# Mutations in a nanobody designed against a Paenibacillus helix-turn-helix protein

The target is a helix-turn-helix domain-containing protein from Paenibacillus.

Target sequence: MDFNEYTLHCKLDNILKEHGISVLKLSKEIGHRRTTIMELMHNTTMEKKKISAALIMKLCLYFDLSHNDLFEVRRKV

Starting nanobody (both chains are numbered sequentially): QVQLQESGGGSVQAGGSLTLSCAASGYTKGIVRIGWFRQAPGKENEGVAAIRSYSGRTTYADSVKGRFTISRDNAKDTVYLRMNSLKPEDTAIYYCASRLPGSKYPDEYNYWGQGTQVTVSS

Co-folded model of the target and the binder:
């Protein structure tokens, strides 16, 4: 398996758009830094990013998701 | 604000079928889950089925698995509960409810419909 052919993609941008929730509102309601939320929305530095279990839990609870709804493995283009 | 209106209730013989509808209006983009609940006389309110807005994933109470199906029509903001093989024990007032983001408790629902009666005769 060549892991370098794959990346982890976060679907948070689509989830925010579908529910009409702003980054500011989400940041305030889950108590998490706006910067970190923005990085997930834009999938910035995903190859080396460390994502806290607490943040994953907060996003899943807030939007009623399982982890598969929030993340997917994608082949690099 | 979300408004929910149930319809499709009525009387049916045991073994029969009914389909309930839950029409949502207002701030429907905010809905993350719609659930069906029921309350029989002298019993507590129980969850029957739920559908999650983003994934479409469904869950069912053990008592209705294989007999009831929850589904949705996103174009109409409508959720359905198809009830097959109905039993007298299914007699209850059925409610739809909606959950919005940021609800404090895992099974909390923020907006509720008025209820529709389902009566199953022997």
């Amino acid at each position: 398996m060549d892991f370098n052919e794959y990346t982890l993609h976060c679907k948070l941008d689509n989830i925010l758009k579908e529910h009409g929730i702003s980054v500011l509102k989400l940041s305030k309601e889950i108590g998490h830094r706006r910067t970190t939320i923005m990085e997930l929305m834009h999938n910035t530095t995903m190859e080396k990013k460390k994502i806290s279990a607490a943040l994953i839990m907060k996003l899943c609870l807030y939007f009623d998701l399982s982890h598969n709804d929030l993340f997917e493995v994608r082949r690099k283009v | 604000q979300v408004q929910l209106q149930e319809s499709g209730g009525g009387s049916v013989q045991a073994g029969g079928s009914l389909t309930l509808s839950c029409a949502a209006s207002g701030y429907t983009k905010g809905i993350v889950r719609i659930g069906w609940f029921r309350q029989a006389p002298g019993k507590e309110n129980e969850g029957v089925a739920a559908i999650r807005s983003y994934s479409g994933r469904t869950t069912y109470a053990d008592s209705v698995k294989g007999r009831f199906t929850i589904s949705r029509d996103n174009a109409k903001d409508t959720v359905y509960l198809r009830m097959n093989s109905l039993k007298p024990e299914d007699t209850a007032i059925y409610y739809c409810a909606s959950r919005l983001p940021g609800s404090k408790y895992p099974d909390e629902y923020n907006y509720w419909g008025q209820g529709t009666q389902v009566t199953v005769s022997s």

Every structure and binding outcome described here is a computational prediction rather than a measurement.

## Pro101 to Tyr, Ser103 to Gly, Pro106 to Tyr

With these three CDR3 mutations, predicted binding goes up. Where binder Pro101 meets only target Tyr62, Tyr101 also reaches His19, Ile21 and Phe63, a largely aromatic and apolar patch suited to a broad ring. Binder Tyr106 lies against target Leu61 and Asp64 and hydrogen bonds to the latter, whereas the proline makes no lasting contact. Binder Arg99 gains a hydrogen bond to the backbone of target Leu61, and position 103 stays disengaged. The tyrosines plausibly contribute, although no mutation is isolated. This variant becomes the incumbent.

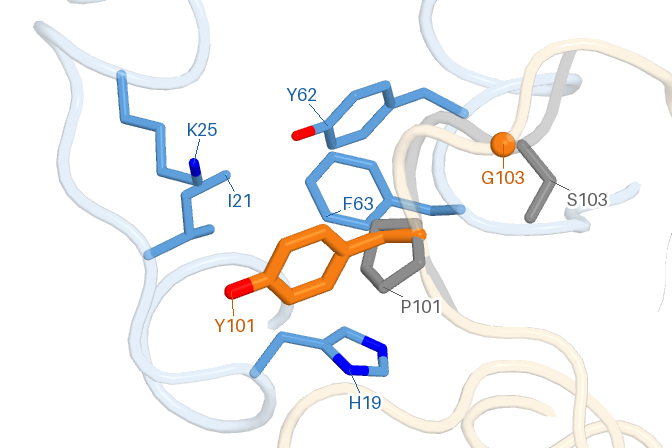
Pro101 to Tyr and Ser103 to Gly with target His19, Ile21, Tyr62 and Phe63, showing old side chains in gray, new ones in orange and target residues in blue. Throughout, dashed lines are the polar contacts of just the one model drawn; the text counts only contacts that most of the models share.

## Tyr27 to Gln, Val32 to Phe, Tyr101 to Val

Relative to the incumbent, these mutations make the nanobody a much poorer predicted binder. In the incumbent's CDR1, Tyr27 hydrogen bonds to the backbone of target His19, and Val32 rests on target Phe63 and Asp64. The variant cannot be placed reliably on the target. Crowding at 32 or the missing rings at 27 and 101 could each be responsible.

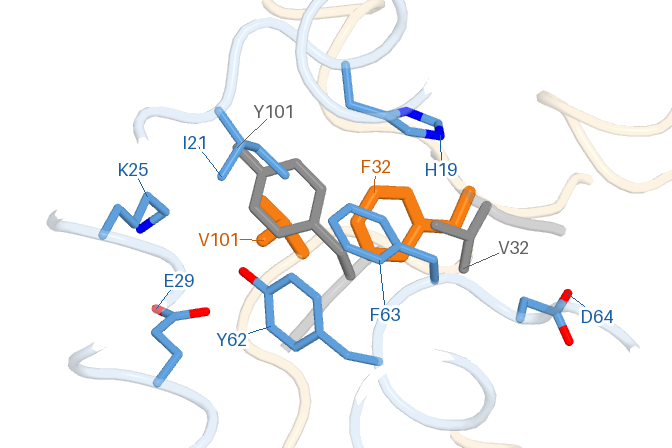
Val32 to Phe and Tyr101 to Val with target His19, Ile21, Tyr62, Phe63 and Asp64.

## Tyr101 to Ala, Lys104 to Pro, Tyr106 to Pro

This variant roughly keeps its predicted affinity. Binder Ala101 retains only target Tyr62, Pro106 holds target Leu61 but releases Asp64, and position 104 has no stable contact either way. Binder Gly102 forms a backbone hydrogen bond with target Tyr62, as in the starting design. That bond, or stiffening of CDR3 by the prolines, may offset the lost packing. The incumbent is retained.

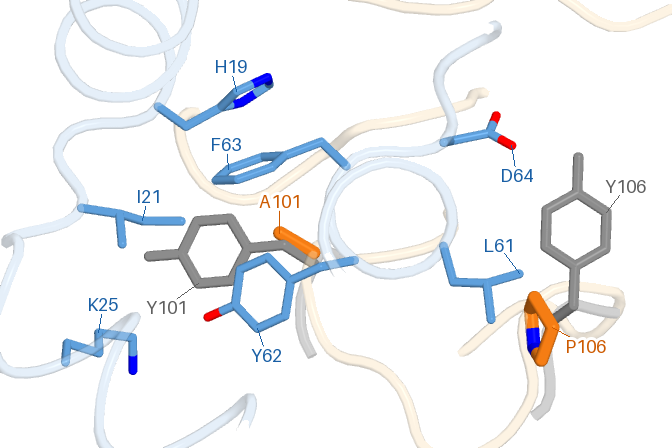
Tyr101 to Ala and Tyr106 to Pro with target His19, Leu61, Tyr62 and Asp64.

## Lys29 to Gln, Ser55 to Gln, Tyr101 to Arg

Swap in these three residues and the nanobody ends up a far weaker predicted binder. In the incumbent, Lys29 in CDR1 engages target His19 through packing and a backbone hydrogen bond, while Ser55 in CDR2 grazes target Asp69. No dependable binding geometry emerges for the variant. Arginine at 101 would bring a charge to a largely apolar patch, but its effect cannot be separated from the others.

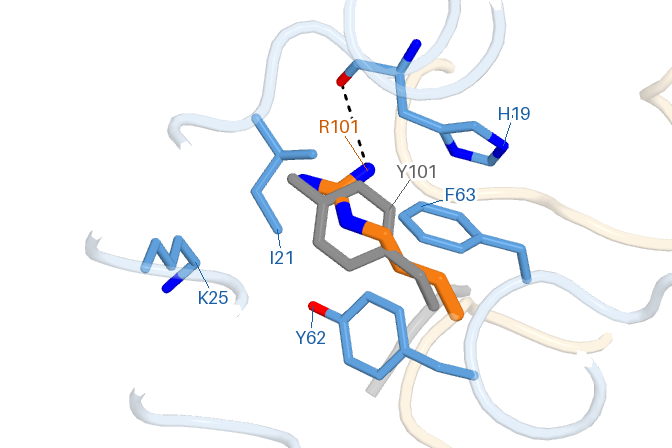
Tyr101 to Arg with target His19, Ile21, Lys25, Tyr62 and Phe63.

## Tyr27 to Asp, Tyr54 to Glu, Tyr101 to Asn

Under this variant, interaction with the target is expected to be strongly disfavoured. The incumbent's Tyr54, in CDR2, lies across target Ile15, Glu18, Leu65 and Asp69. Glutamate there would sacrifice apolar packing and could repel the two acids, while binder positions 27 and 101 also lose their rings. The modelled placement is too uncertain to test these explanations.

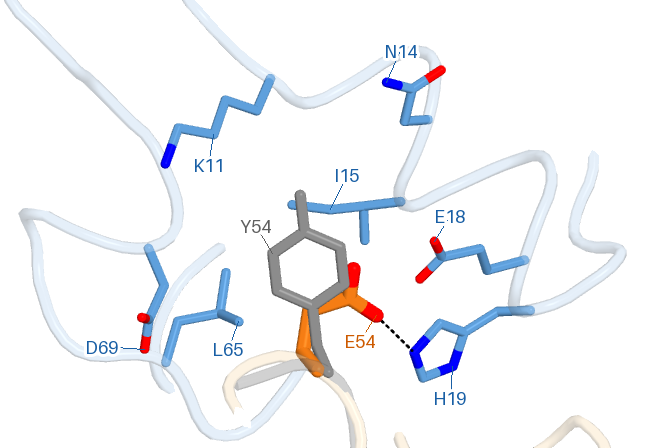
Tyr54 to Glu with target Ile15, Glu18, Leu65 and Asp69.

## Lys29 to His

This variant is predicted to bind more weakly than the incumbent. Binder His29 preserves the backbone hydrogen bond to target His19 but no longer packs against it. Binder Tyr27 also loses its bond to the His19 backbone, and binder Tyr54 leaves target Glu18. Lysine's long, flexible chain probably lies along this helix end more easily than a short, rigid imidazole.

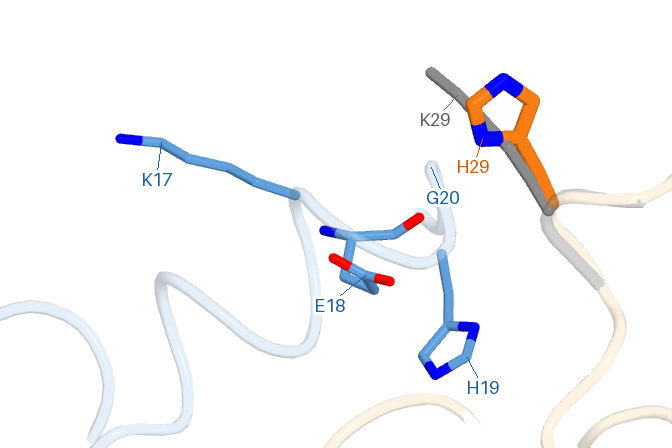
Lys29 to His with target Lys17, Glu18, His19 and Gly20.

## Ile31 to Arg, Tyr101 to Thr, Tyr106 to Leu

With these mutations, predicted binding goes down sharply. The incumbent's Ile31, in CDR1, only brushes target His19, whereas both tyrosines make substantial contacts. Threonine is short for the patch under binder position 101, and leucine has no hydroxyl to offer target Asp64. The variant has no trustworthy pose, so these remain possible causes, as does the new charge at 31.

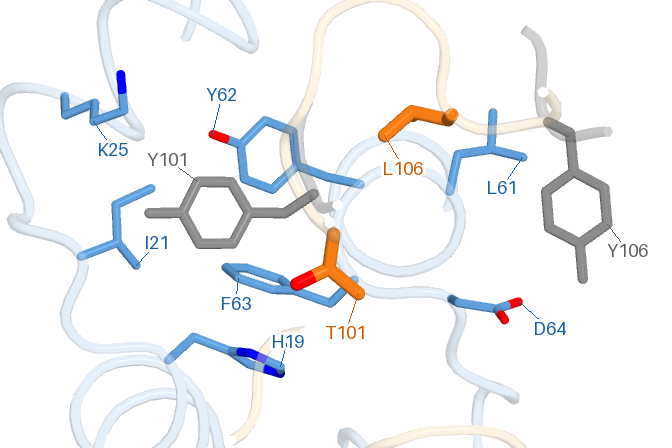
Tyr101 to Thr and Tyr106 to Leu, overlaid on the incumbent's pose, with target His19, Leu61, Tyr62 and Asp64.

## Arg57 to Leu

Relative to the incumbent, Arg57 to Leu makes the nanobody a poorer predicted binder. Binder Arg57, in CDR2, forms a salt bridge with target Asp69, whereas leucine merely skims target Ser66. Binder Tyr106 also stops packing against target Asp64. The loss of charge pairing is the likeliest cause, since an apolar side chain offers little to this polar edge.

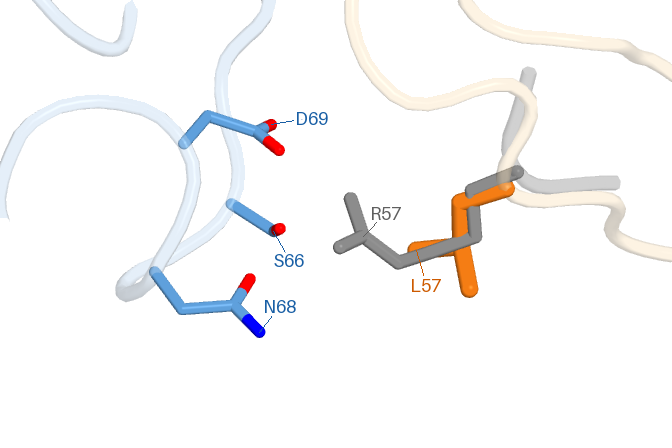
Arg57 to Leu with target Ser66, Asn68 and Asp69.

## Tyr101 to Glu

The Tyr101 to Glu variant loses much of its predicted affinity. The binder's tyrosine covers target His19, Ile21, Tyr62 and Phe63, and replacing it alone is enough to leave the complex without a credible pose. A carboxylate is probably costly to bury against these rings and the isoleucine.

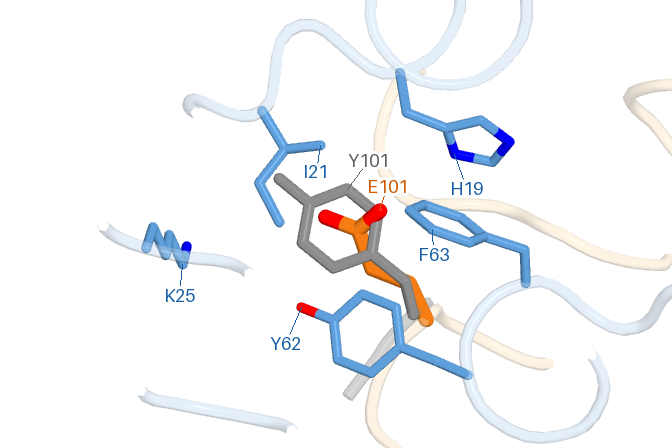
Tyr101 to Glu with target His19, Ile21, Tyr62 and Phe63.

## Tyr27 to Thr, Arg99 to Trp, Gly102 to Val

Swap in these residues and the modelled nanobody ends up a much weaker binder. The incumbent's Tyr27 and Arg99 hydrogen bond to the target backbone at His19 and Leu61, respectively, and its Gly102 lightly touches target Glu29 and Tyr62. The new side chains may fail to reproduce those bonds or may crowd CDR3. With the variant's position unresolved, no single cause can be assigned.

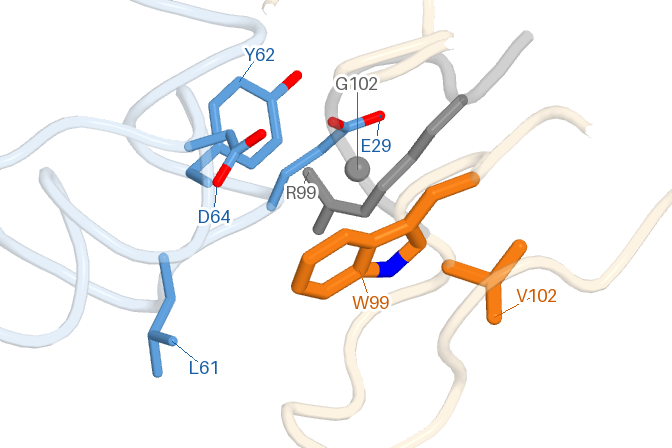
Arg99 to Trp and Gly102 to Val with target Glu29, Leu61, Tyr62 and Asp64.

## Ser53 to Gly, Gly102 to Leu, Tyr106 to Val

Under this variant, the predicted interaction is disfavoured. Binder Val106 keeps target Leu61 but loses both packing and hydrogen bonding with Asp64. Binder Leu102 only grazes target Lys25, Glu29 and Tyr62, and Gly53 in CDR2 stays marginal, near target Glu18 and His19. A hydrogen bond to the His19 backbone passes from binder Tyr27 to Tyr101. Losing Asp64 may matter, although the earlier variant with Pro106 gives up the same contacts at no net cost.

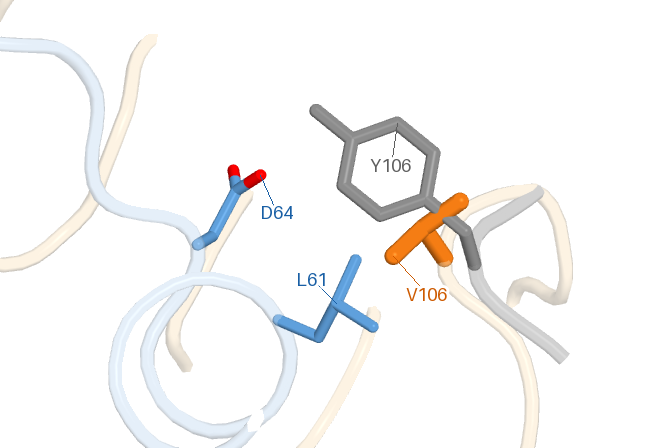
Tyr106 to Val with target Leu61 and Asp64.

## Lys29 to Pro, Tyr54 to Leu, Tyr106 to Asn

This variant is computed to bind more weakly than the incumbent. Binder Pro29 keeps only the backbone bond to target His19. Binder Leu54 holds target Ile15 and Glu18 and adds His19, but abandons Leu65 and Asp69, while Asn106 scarcely reaches target Leu61. Binder Arg99 gains a salt bridge to target Asp64, and Gly102 a backbone bond to target Tyr62. These gains apparently fail to repay the packing lost across the CDRs.

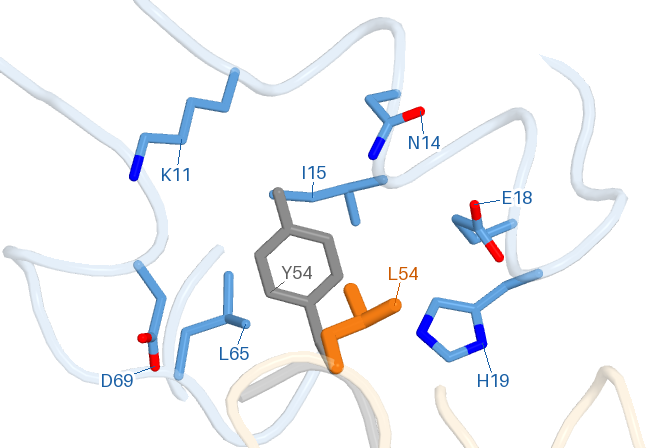
Tyr54 to Leu with target Ile15, Glu18, His19, Leu65 and Asp69.

## Ile34 to Thr

With Ile34 to Thr, predicted binding goes up. Neither side chain at this CDR1 position makes a lasting contact with the target, so the contacts do not explain the gain. A smaller residue might subtly change how the loop is supported. The mutation is carried into the incumbent.

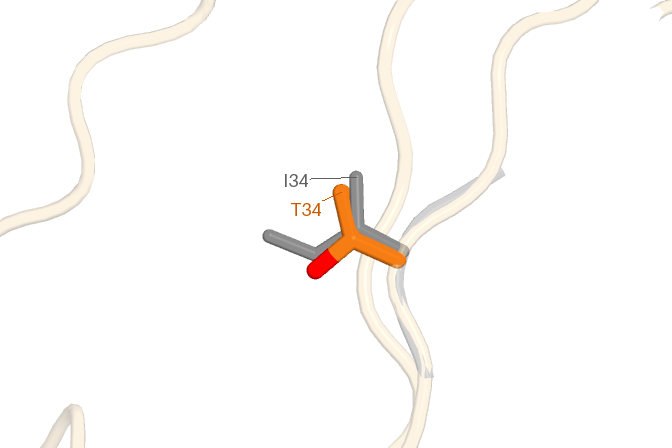
Ile34 to Thr, with no target residue close enough to be drawn.

## Gly30 to Ser

Relative to the incumbent, Gly30 to Ser makes the nanobody a better predicted binder. The glycine has no persistent contact, and the serine only just touches target His19, which hardly accounts for the result. Serine allows fewer backbone conformations than glycine and may steady CDR1. This variant becomes the incumbent.

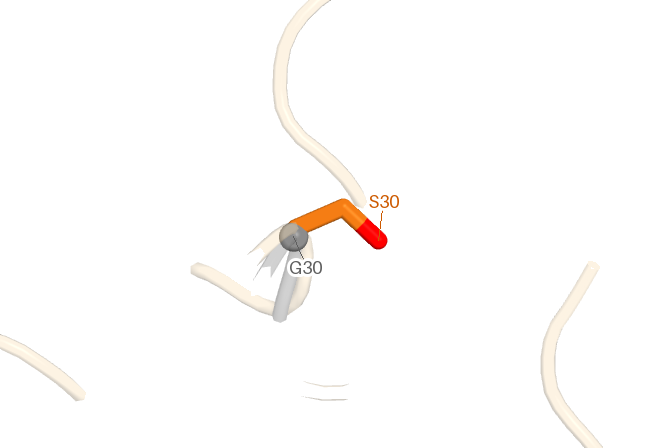
Gly30 to Ser, with no target residue near enough to appear.

## Ser55 to Ile

The Ser55 to Ile variant loses a great deal of predicted affinity. Binder Ser55 has only glancing contact with target Asp69, whereas isoleucine presses against it. The added contact is probably unfavourable, because a branched hydrocarbon can crowd a carboxylate and screen it from water without offering a hydrogen bond.

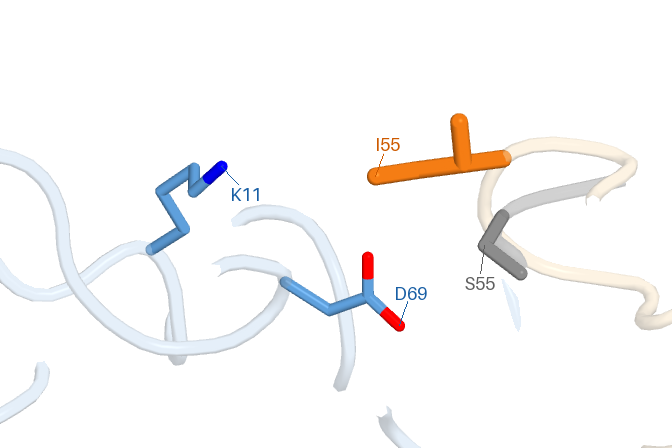
Ser55 to Ile with target Lys11 and Asp69.

## Tyr54 to Ala

Swap in alanine at 54 and the nanobody ends up a far weaker predicted binder. Binder Tyr54 spans target Ile15, Leu65 and Asp69, while alanine just brushes Glu18 and Leu65. A hydrogen bond gained between binder Arg57 and target Ser66 does not compensate. The ring appears to supply important apolar packing against the isoleucine and leucine.

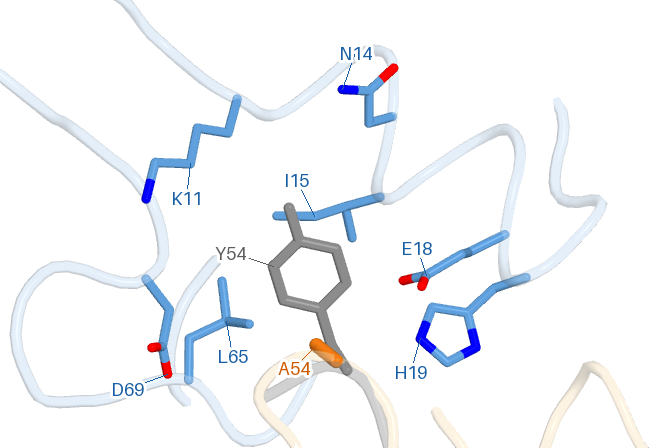
Tyr54 to Ala with target Ile15, Glu18, Leu65 and Asp69.

## Tyr101 to Ala

Under the Tyr101 to Ala variant, interaction with the target is expected to be disfavoured. The binder's tyrosine now covers target His19, Ile21 and Tyr62, and alanine keeps only Tyr62. Binder Gly102 regains its backbone bond with that residue, but binder Tyr27 loses the hydrogen bond it now makes to the backbone of target Gly20. The earlier neutral result with Ala101 may therefore depend on the accompanying prolines or on the earlier CDR1 sequence.

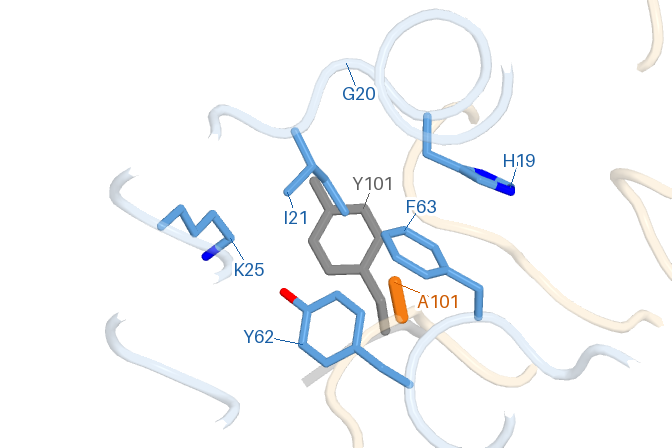
Tyr101 to Ala with target His19, Gly20, Ile21 and Tyr62.

## Tyr54 to Ile, Ser55 to Asn, Tyr106 to Phe

This variant is predicted to bind much more weakly than the incumbent. Binder Ile54 retains target Ile15, Leu65 and Asp69 and adds Glu18 and His19. Binder Asn55 both packs against and hydrogen bonds to target Asp69. Binder Phe106 still lies on target Leu61 and Asp64 but, lacking a hydroxyl, loses the hydrogen bond. The contacts do not readily explain so large a drop, though crowding at 55 would agree with the isoleucine result there.

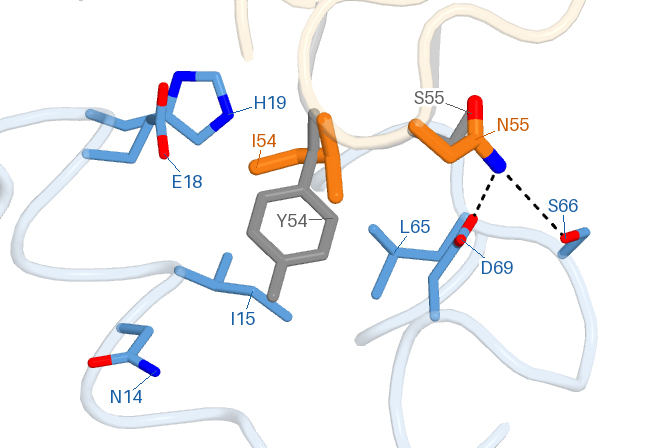
Tyr54 to Ile and Ser55 to Asn with target Ile15, Glu18, His19, Leu65 and Asp69.

## Tyr101 to Pro

On restoring the original proline at 101, predicted binding goes down. Like alanine, binder Pro101 reaches target Tyr62 but not His19 or Ile21, and binder Tyr27 again loses its bond to the backbone of target Gly20. This single reversion suggests that the tyrosine contributes to the first variant's gain, probably by bridging the two target helices. The incumbent stands.

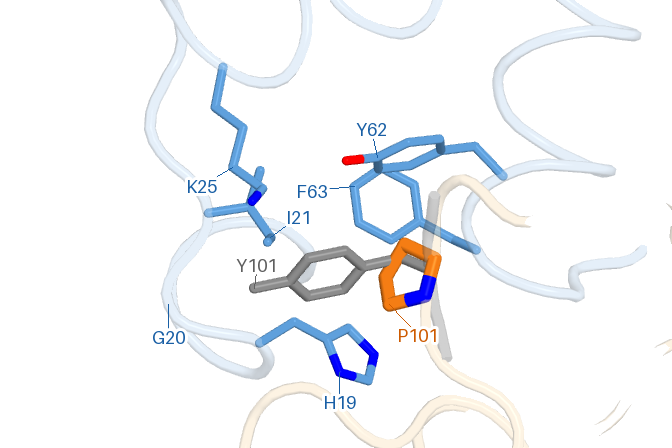
Tyr101 to Pro with target His19, Gly20, Ile21 and Tyr62.

## The final design and the target's preferences

The best design carries Gly30 to Ser, Ile34 to Thr, Pro101 to Tyr, Ser103 to Gly and Pro106 to Tyr. It is predicted to bind far better than the starting nanobody, although its interface is modelled with only moderate confidence.

Final sequence: QVQLQESGGGSVQAGGSLTLSCAASGYTKSIVRTGWFRQAPGKENEGVAAIRSYSGRTTYADSVKGRFTISRDNAKDTVYLRMNSLKPEDTAIYYCASRLYGGKYYDEYNYWGQGTQVTVSS

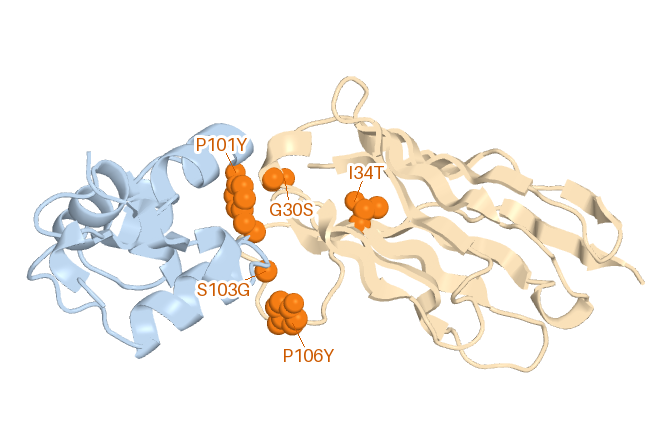
The whole final complex, with the target in pale blue, the binder in pale orange and side chains that differ from the start as orange spheres.

The predictions favour tyrosine at binder position 54, over target Ile15, Leu65 and Asp69, and at 101, over target His19, Ile21 and Tyr62. Alanine is costly at 54, and small apolar residues introduced alone at 101 carry a milder penalty. Every variant with a charged or small polar residue at 101 fares very poorly, although only glutamate is tested alone.

Around target Asp64, the favoured design presents salt bridges from binder Arg33 and Arg52, packing from Val32 and a hydrogen bond from Tyr106, while binder Tyr27 and Arg99 bond to the target backbone at Gly20 and Leu61. None of these binder positions is tested singly. Single mutations favour lysine over histidine at binder position 29, against target His19, and arginine over leucine at 57, although that arginine's salt bridge to target Asp69 is not a steady feature of the final model. In CDR1, Ser30 and Thr34 are preferred despite little or no direct contact.

The predictions argue against enlarging binder Ser55 beside target Asp69, burying charge at 101, or giving up the rings at 54 and 101, even where a replacement touches more of the target.